Q: What chemical problem does this site on a CBS domain-containing protein from Bacillaceae pose?

A: It mixes exposed hydrophobic side chains, on strands and a loop, with acidic and basic residues nearby. A binder has to cover the greasy parts while giving partners to the polar groups it buries. All structures and binding effects here come from computation, and none from measurement.

Q: These are the starting sequences.

Target: MQAQDMMMHDVHRVNHTDSIRTVLAKLIHEEISGMPVTDQSGNIVAYISEEDIMRYIGKHKDFFVDSLYTVAVIPGDRHPFDERIEEVLDLNVMELADDSVLTASVETAGEEVAALLGKDEVKKLPVEKDGRLVGIISRGDVIRHIFHSKL

The 79-residue minibinder: SLEEELMEAERKFLSLVAQTSELVYLYNLPTVGKKAQREMIAEMIRKIENFIKDVEGDEAFAKVRKAAQQLLAYVRSFQ

This is the structural model for those sequences.
């Protein structure tokens, strides 16, 4: 059993040159929470999610520290919420996307796929063949493929 | 003198605060990818840890050491 046996072939993605505006339009229209980012040749270069966008636009608290002679302040946000919303739309996807994305090859064994998806930070596992995006695997895909016939 | 040493320690600590503020700015308005951001956070953690080690064990530096420990916890929250 390999990654290619469990993967979904209909994979939504964006190009590494796309804006977050394009990303959001696609996430909303397709009703998905994230997707791979590819280069012009179709190689997987990152993963972009709703969480990445929330982390950007969300409130960042100021930090205060009492030092020896003064109180130091690190501002959390330099722009108001409305400005952060407008700013995020024009960012390139690579500015927010996770460029250390974990992937599987088409030949990756099912138990390794399960091990990768067992990590809290790995919600989806893009599948590559020769570096190119060919599919995506969710935890649900692994559970259905392995366990459906055993229930 | 001790006062000169304390002033130097405070100067070094405030430099770490300023570097951390630059990191937070880049985190909120990124010009680099997440992998580069993670490496910058790790480097900032190492700098703060080294500073804490340099002021460890001497009660005269307790306040600046505590401040650095708070800064360390703050930077670790970005991991």
């Amino acid at each position: 059993m390999q990654a290619q046996d469990m993967m979904m072939h209909d994979v939504h993605r964006v190009n590494h040159t796309d804006s977050i505006r394009t990303v959001l339009a696609k996430l909303i229209h397709e009703e998905i929470s994230g997707m791979p980012v590819t280069d012009q040749s179709g190689n997987i270069v990152a993963y972009i999610s709703e969480e990445d966008i929330m982390r950007y636009i969300g409130k960042h608290k100021d930090f205060f520290v009492d030092s020896l002679y003064t109180v130091a302040v690190i501002p959390g946000d330099r722009h108001p919420f409305d400005e952060r919303i407008e700013e995020v739309l024009d960012l390139n996807v690579m500015e927010l996307a996770d460029d250390s994305v974990l992937t599987a090859s088409v030949e990756t064994a099912g138990e390794e796929v399960a091990a990768l998806l067992g990590k809290d930070e790995v919600k989806k596992l893009p599948v590559e063949k020769d570096g190119r995006l060919v599919g995506i695997i969710s935890r649900g895909d692994v559970i259905r493929h392995i366990f459906h016939s055993k229930l | 003198s001790l006062e000169e040493e304390l002033m130097e320690a405070e100067r070094k600590f405030l430099s770490l605060v300023a570097q951390t503020s630059e990191l937070v700015y880049l985190y909120n308005l990124p010009t680099v990818g997440k992998k580069a951001q993670r490496e910058m956070i790790a480097e900032m953690i190492r700098k703060i840890e080294n500073f804490i080690k340099d002021v460890e064990g001497d009660e005269a530096f307790a306040k600046v050491r505590k401040a650095a420990q708070q800064l360390l916890a703050y930077v670790r929250s970005f991991q």

Each trial alters the parent, the best design so far. What does E3R/L6I/A67V do?

A: It is predicted to bind worse. Binder E3 hydrogen-bonds to target Y69, whereas arginine finds no lasting partner. L6 rests against target L68, which isoleucine only grazes. Position 67 stays on the fringe as alanine or valine. The loosened hold on the target's L68–Y69 loop may explain the result.

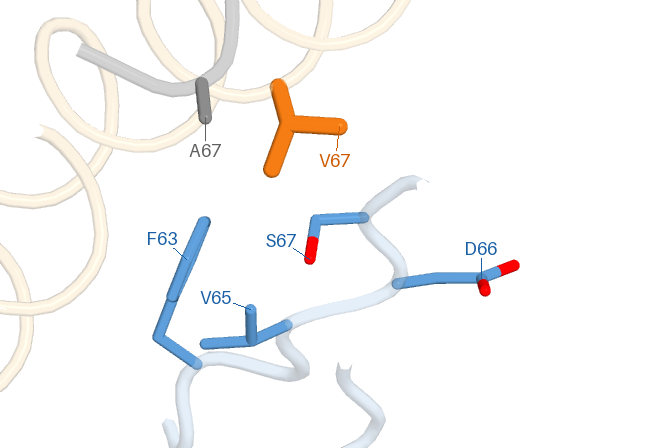
A67V near target F63, V65, D66 and S67, with the old side chain gray, the new one orange and target residues blue. In every panel, a dashed line is a polar contact in that particular model; the text counts only contacts that most of the models share.

Q: And L6P/K63E?

A: The pair is predicted to weaken binding, and the variant cannot be placed reliably. In the parent, binder L6 and K63 both touch target L68, and K63 hydrogen-bonds to the backbone of target S67. Proline could distort helix 1, and glutamate cannot donate that bond.

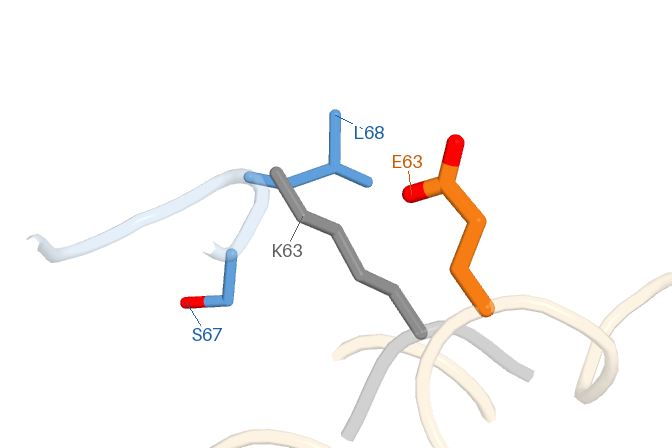
K63E beside target S67 and L68.

Q: What about T31R/G33S?

A: Predicted binding is about the same, so the parent stays. Before and after, these binder loop positions only brush target E95 and D99, respectively. Arginine forms no salt bridge despite the nearby acid.

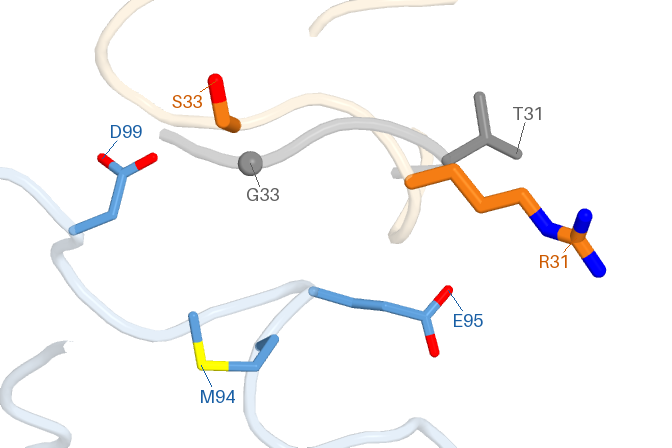
T31R and G33S near target M94, E95 and D99.

Q: How does F13H/A67V fare?

A: It is predicted to bind worse, with an uncertain binding position. Binder F13 lies against target V65 and S67, and the more polar histidine may cover valine less well. A67V also appears in an earlier weaker variant, so either substitution could be responsible.

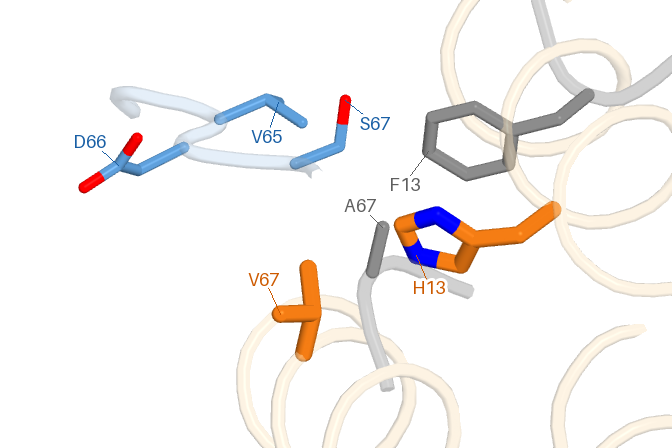
F13H and A67V by target V65, D66 and S67.

Q: What follows from L6M/P30Q/L71R?

A: Binding is predicted to weaken greatly, and no dependable complex emerges. In the parent, L6 meets target L68, P30 meets target Y56 and E95, and L71 meets target F63. Putting a charge at that last, hydrophobic contact could be costly, though the three effects cannot be separated.

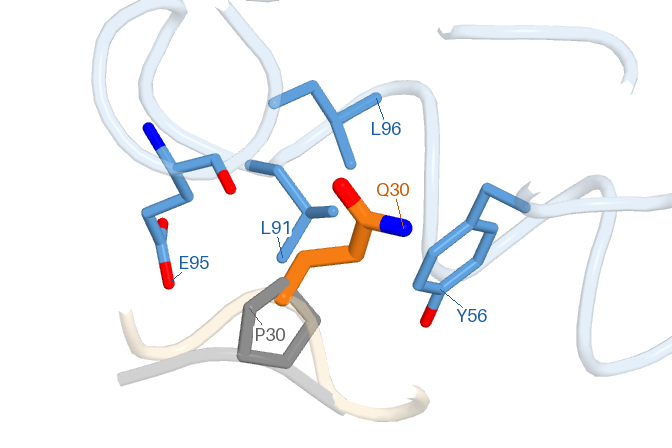
P30Q, with the variant overlaid on the parent's pose, near target Y56, L91, E95 and L96.

Q: And A67F/Q70L/L71I, all in helix 3?

A: This variant is predicted to bind far worse, and its placement is unresolved. Binder A67 skims target V65, D66 and S67, while Q70 contacts target V65 and L71 contacts target F63. A bulky ring and reshaped neighbours may not fit against this strand, however hydrophobic they are.

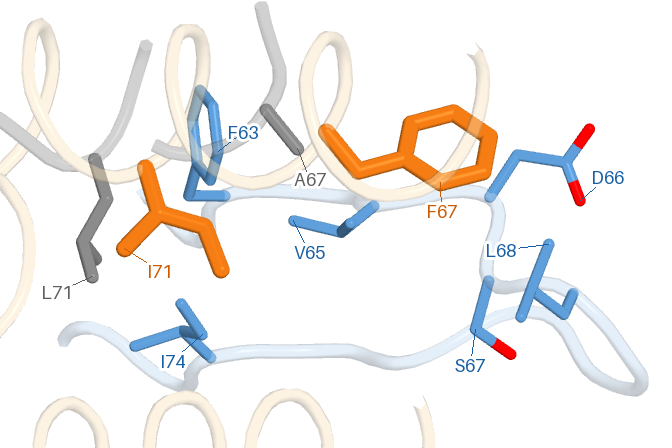
A67F and L71I facing target F63, V65, D66, S67, L68 and I74.

Q: What does S21Y/K63D do?

A: It is predicted to weaken binding, leaving no trustworthy arrangement to inspect. The binder's small S21 sits against target I74, where tyrosine may be crowded. Aspartate at 63 also cannot donate lysine's hydrogen bond to the target backbone.

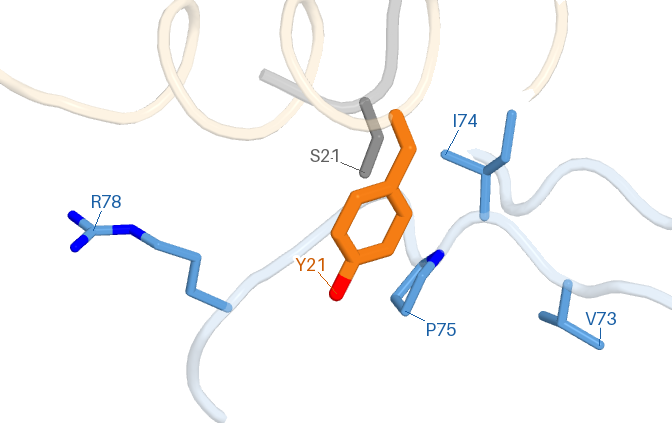
S21Y near target V73, I74, P75 and R78.

Q: How about V17L/K63Q?

A: The design is predicted to bind worse. Binder V17 touches target A72 and I74; leucine keeps I74 but trades A72 for F63 and V65. Glutamine at 63 loses the bond to target S67 and only skims L68. Binder Y74 gains a hydrogen bond to the target K61 backbone but leaves I74, and binder L6 slips off target L68. The new contacts apparently do not repay the losses.

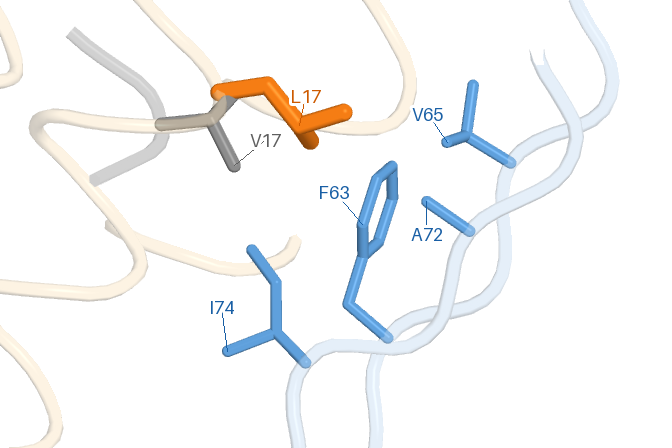
V17L among target F63, V65, A72 and I74.

Q: And G33K/K63D?

A: This too is predicted to bind worse, without a reliable docking position. Binder G33 lies at the edge of target D99, which lysine might attract, but K63D removes the donor to target S67. Every replacement of K63 so far accompanies weaker predicted binding, which suggests the lysine matters, although it never changes alone.

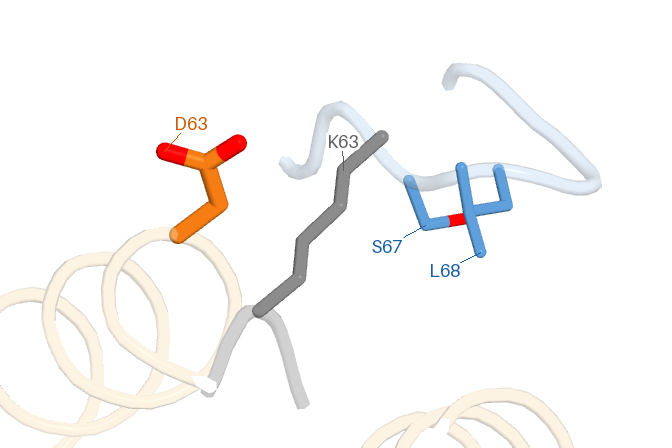
K63D next to target S67 and L68.

Q: What happens with L29Y/P30G?

A: The pair is predicted to strengthen binding and becomes the parent. Binder L29 has no persistent target contact, whereas tyrosine lies against target Y56, R78 and R84 and hydrogen-bonds to the R78 backbone. Glycine gives up proline's packing with target Y56 and E95, just grazing E95 and L96. An aromatic ring suits tyrosine and arginine neighbours, and glycine may let it settle there, but the credit belongs to the pair.

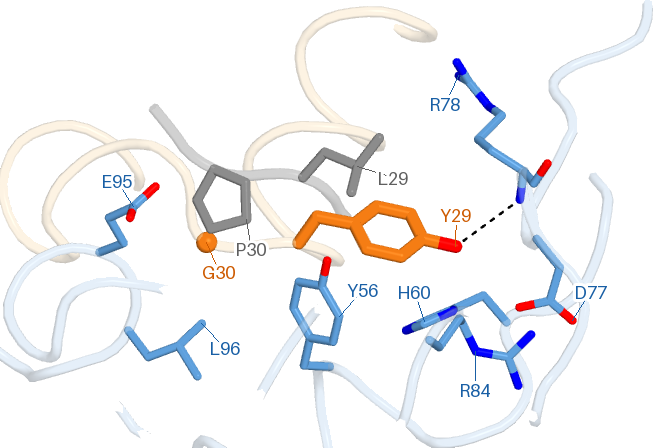
L29Y and P30G near target Y56, H60, R78, R84, E95 and L96.

Q: What about Y29H/Y74E?

A: Predicted binding hardly changes, and the parent is kept. Histidine retains target Y56 but loses R78 and R84. Glutamate at binder 74 retains target F63 but loses I74, and binder Y27 leaves target R55. The contacts do not explain why these losses cost so little, so neither tyrosine is shown to be essential.

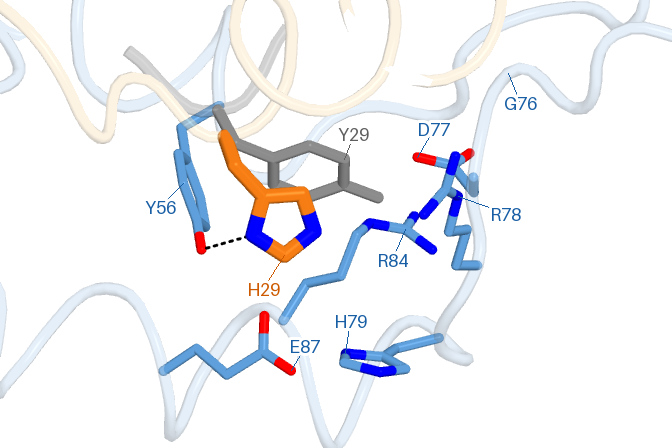
Y29H near target Y56, R78 and R84.

Q: How does T31G/A36E/V64L fare?

A: It is predicted to bind better, and all three substitutions carry forward. Binder 31 still only brushes target E95, and 36 makes no sustained target contact either way. Leucine at 64 just reaches target L68, which valine does not. So small a change explains little; loop flexibility or helix stability might contribute.

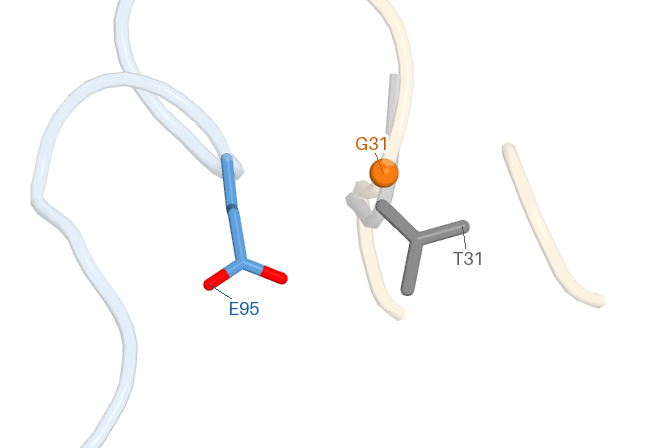
T31G beside target E95.

Q: And K34S/L64F?

A: These substitutions are predicted to weaken binding. Binder K34 forms a salt bridge with target D52, though it also sits near the positive R55. Serine loses the bridge and hydrogen-bonds to target D98, D99 and S100. Phenylalanine presses more fully against target L68, while binder E10 loses its packing there and binder S21 loses a backbone bond to target R78. The added contacts may not make up for the lost charge pair and disturbed packing.

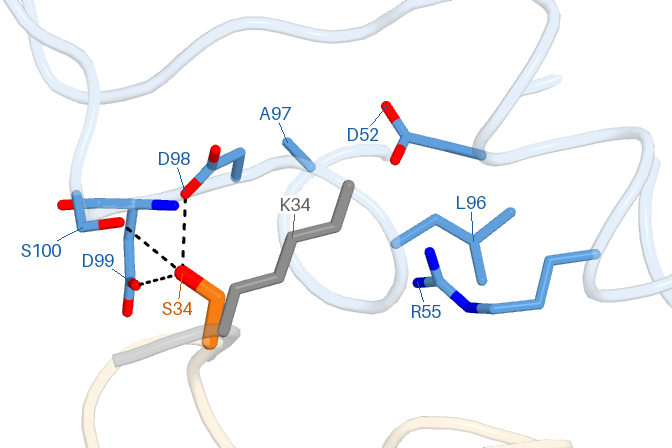
K34S among target D52, R55, D98, D99 and S100.

Q: What does Y25D/L26I do?

A: The design is predicted to bind far better and becomes the parent. Binder Y25 leans against target R78, whereas aspartate forms a salt bridge with it. Position 26 stays clear of the target, and binder S21 loses its hydrogen bonds to R78. Pairing the arginine's charge is the likeliest reason, though L26I could help indirectly.

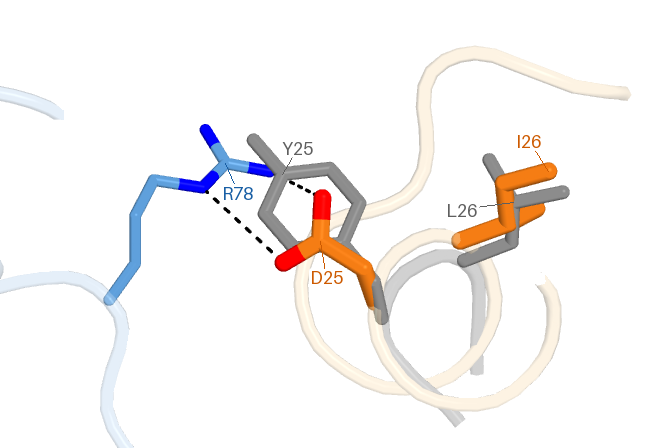
Y25D and L26I near target R78.

Q: What about S21A/R38K?

A: Binding is predicted to stay about level, so neither is adopted. Alanine touches target I74 as serine does. Binder R38 has a salt bridge to target D98 and a hydrogen bond to S100, while lysine merely grazes S100. That bridge seems dispensable, unless alanine offsets its loss.

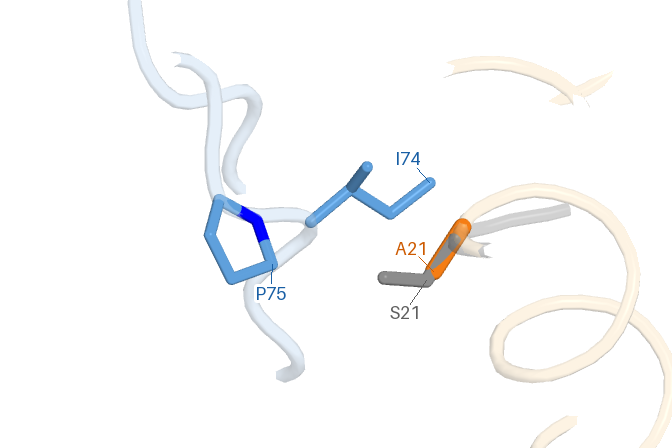
S21A beside target I74 and P75.

Q: How does D25W/K35Y fare?

A: It is predicted to bind worse. Tryptophan replaces the salt bridge to target R78 with packing, and binder Y29 loses its own packing there. Tyrosine at 35 keeps the backbone hydrogen bond to target D99 but drops lysine's contact with S100. This fits a preference for an acid over an aromatic ring at 25, although K35Y may share the cost.

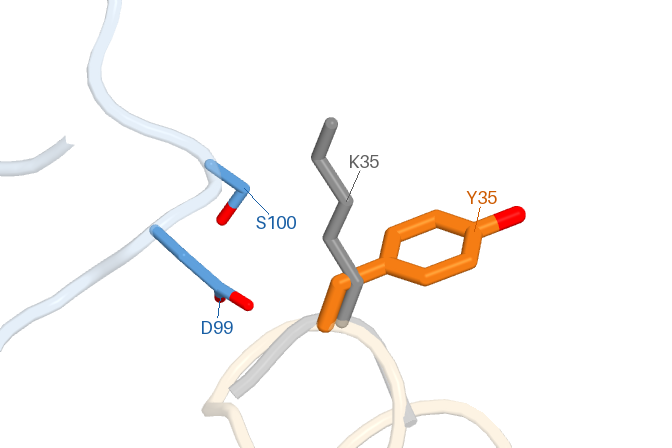
K35Y by target D99 and S100.

Q: And E10L/L14V?

A: The pair is predicted to weaken binding sharply. Binder E10 hydrogen-bonds to target S67 and the backbone of L68 and Y69, and packs with the latter two. Leucine keeps only the Y69 packing. Valine at 14 falls short of target T70, which L14 reaches, and binder Q70 loses target V65. Leaving the loop's polar groups without their partner probably accounts for much of the loss.

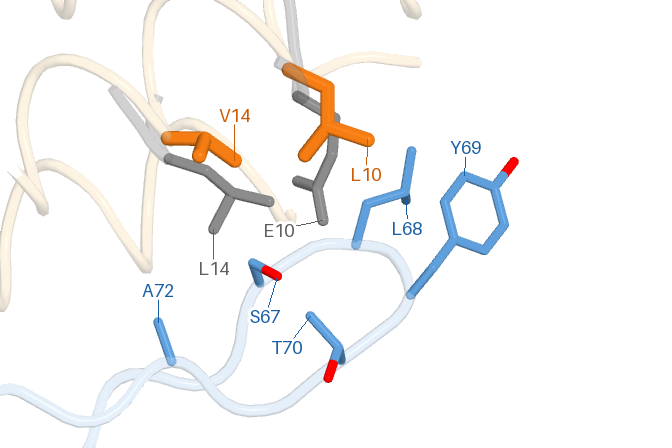
E10L and L14V facing target S67, L68, Y69, T70 and A72.

Q: Which design comes out best overall?

A: The one carrying Y25D/L26I/L29Y/P30G/T31G/A36E/V64L. It is predicted to bind far better than the start, with a confidently modelled interface. In that model, binder G31 and target E95 share a backbone hydrogen bond, and binder Y29 also bonds to target H60.

Its sequence: SLEEELMEAERKFLSLVAQTSELVDIYNYGGVGKKEQREMIAEMIRKIENFIKDVEGDEAFAKLRKAAQQLLAYVRSFQ

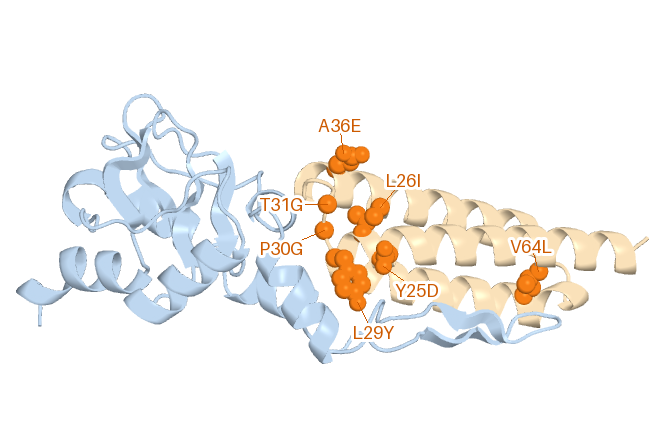
The final complex, with the target pale blue, the binder pale orange and side chains that differ from the start as orange spheres.

Q: What does this target want from a binder?

A: The predictions favor acids at two binder positions: glutamate at 10 for the target's S67–Y69 loop, and aspartate at 25 for target R78. Between them, binder F13, L14 and V17 provide a hydrophobic face for target V65, T70, A72 and I74, with a small residue at 21. Binder L6, K63 and L64 gather around target L68, and Q70 and Y74 meet the V65–F63 strand, though 74 appears tolerant. At the other end, the predictions favor tyrosine or histidine at 29 against target Y56, glycines at 30 and 31, and lysine at 34 for target D52.

They disfavor proline in helix 1, acids at binder 63, extra bulk at 21 or 67, arginine at 71, and hydrophobic replacements for the acids at 10 and 25. Since every trial combines substitutions, each single-position preference remains an inference.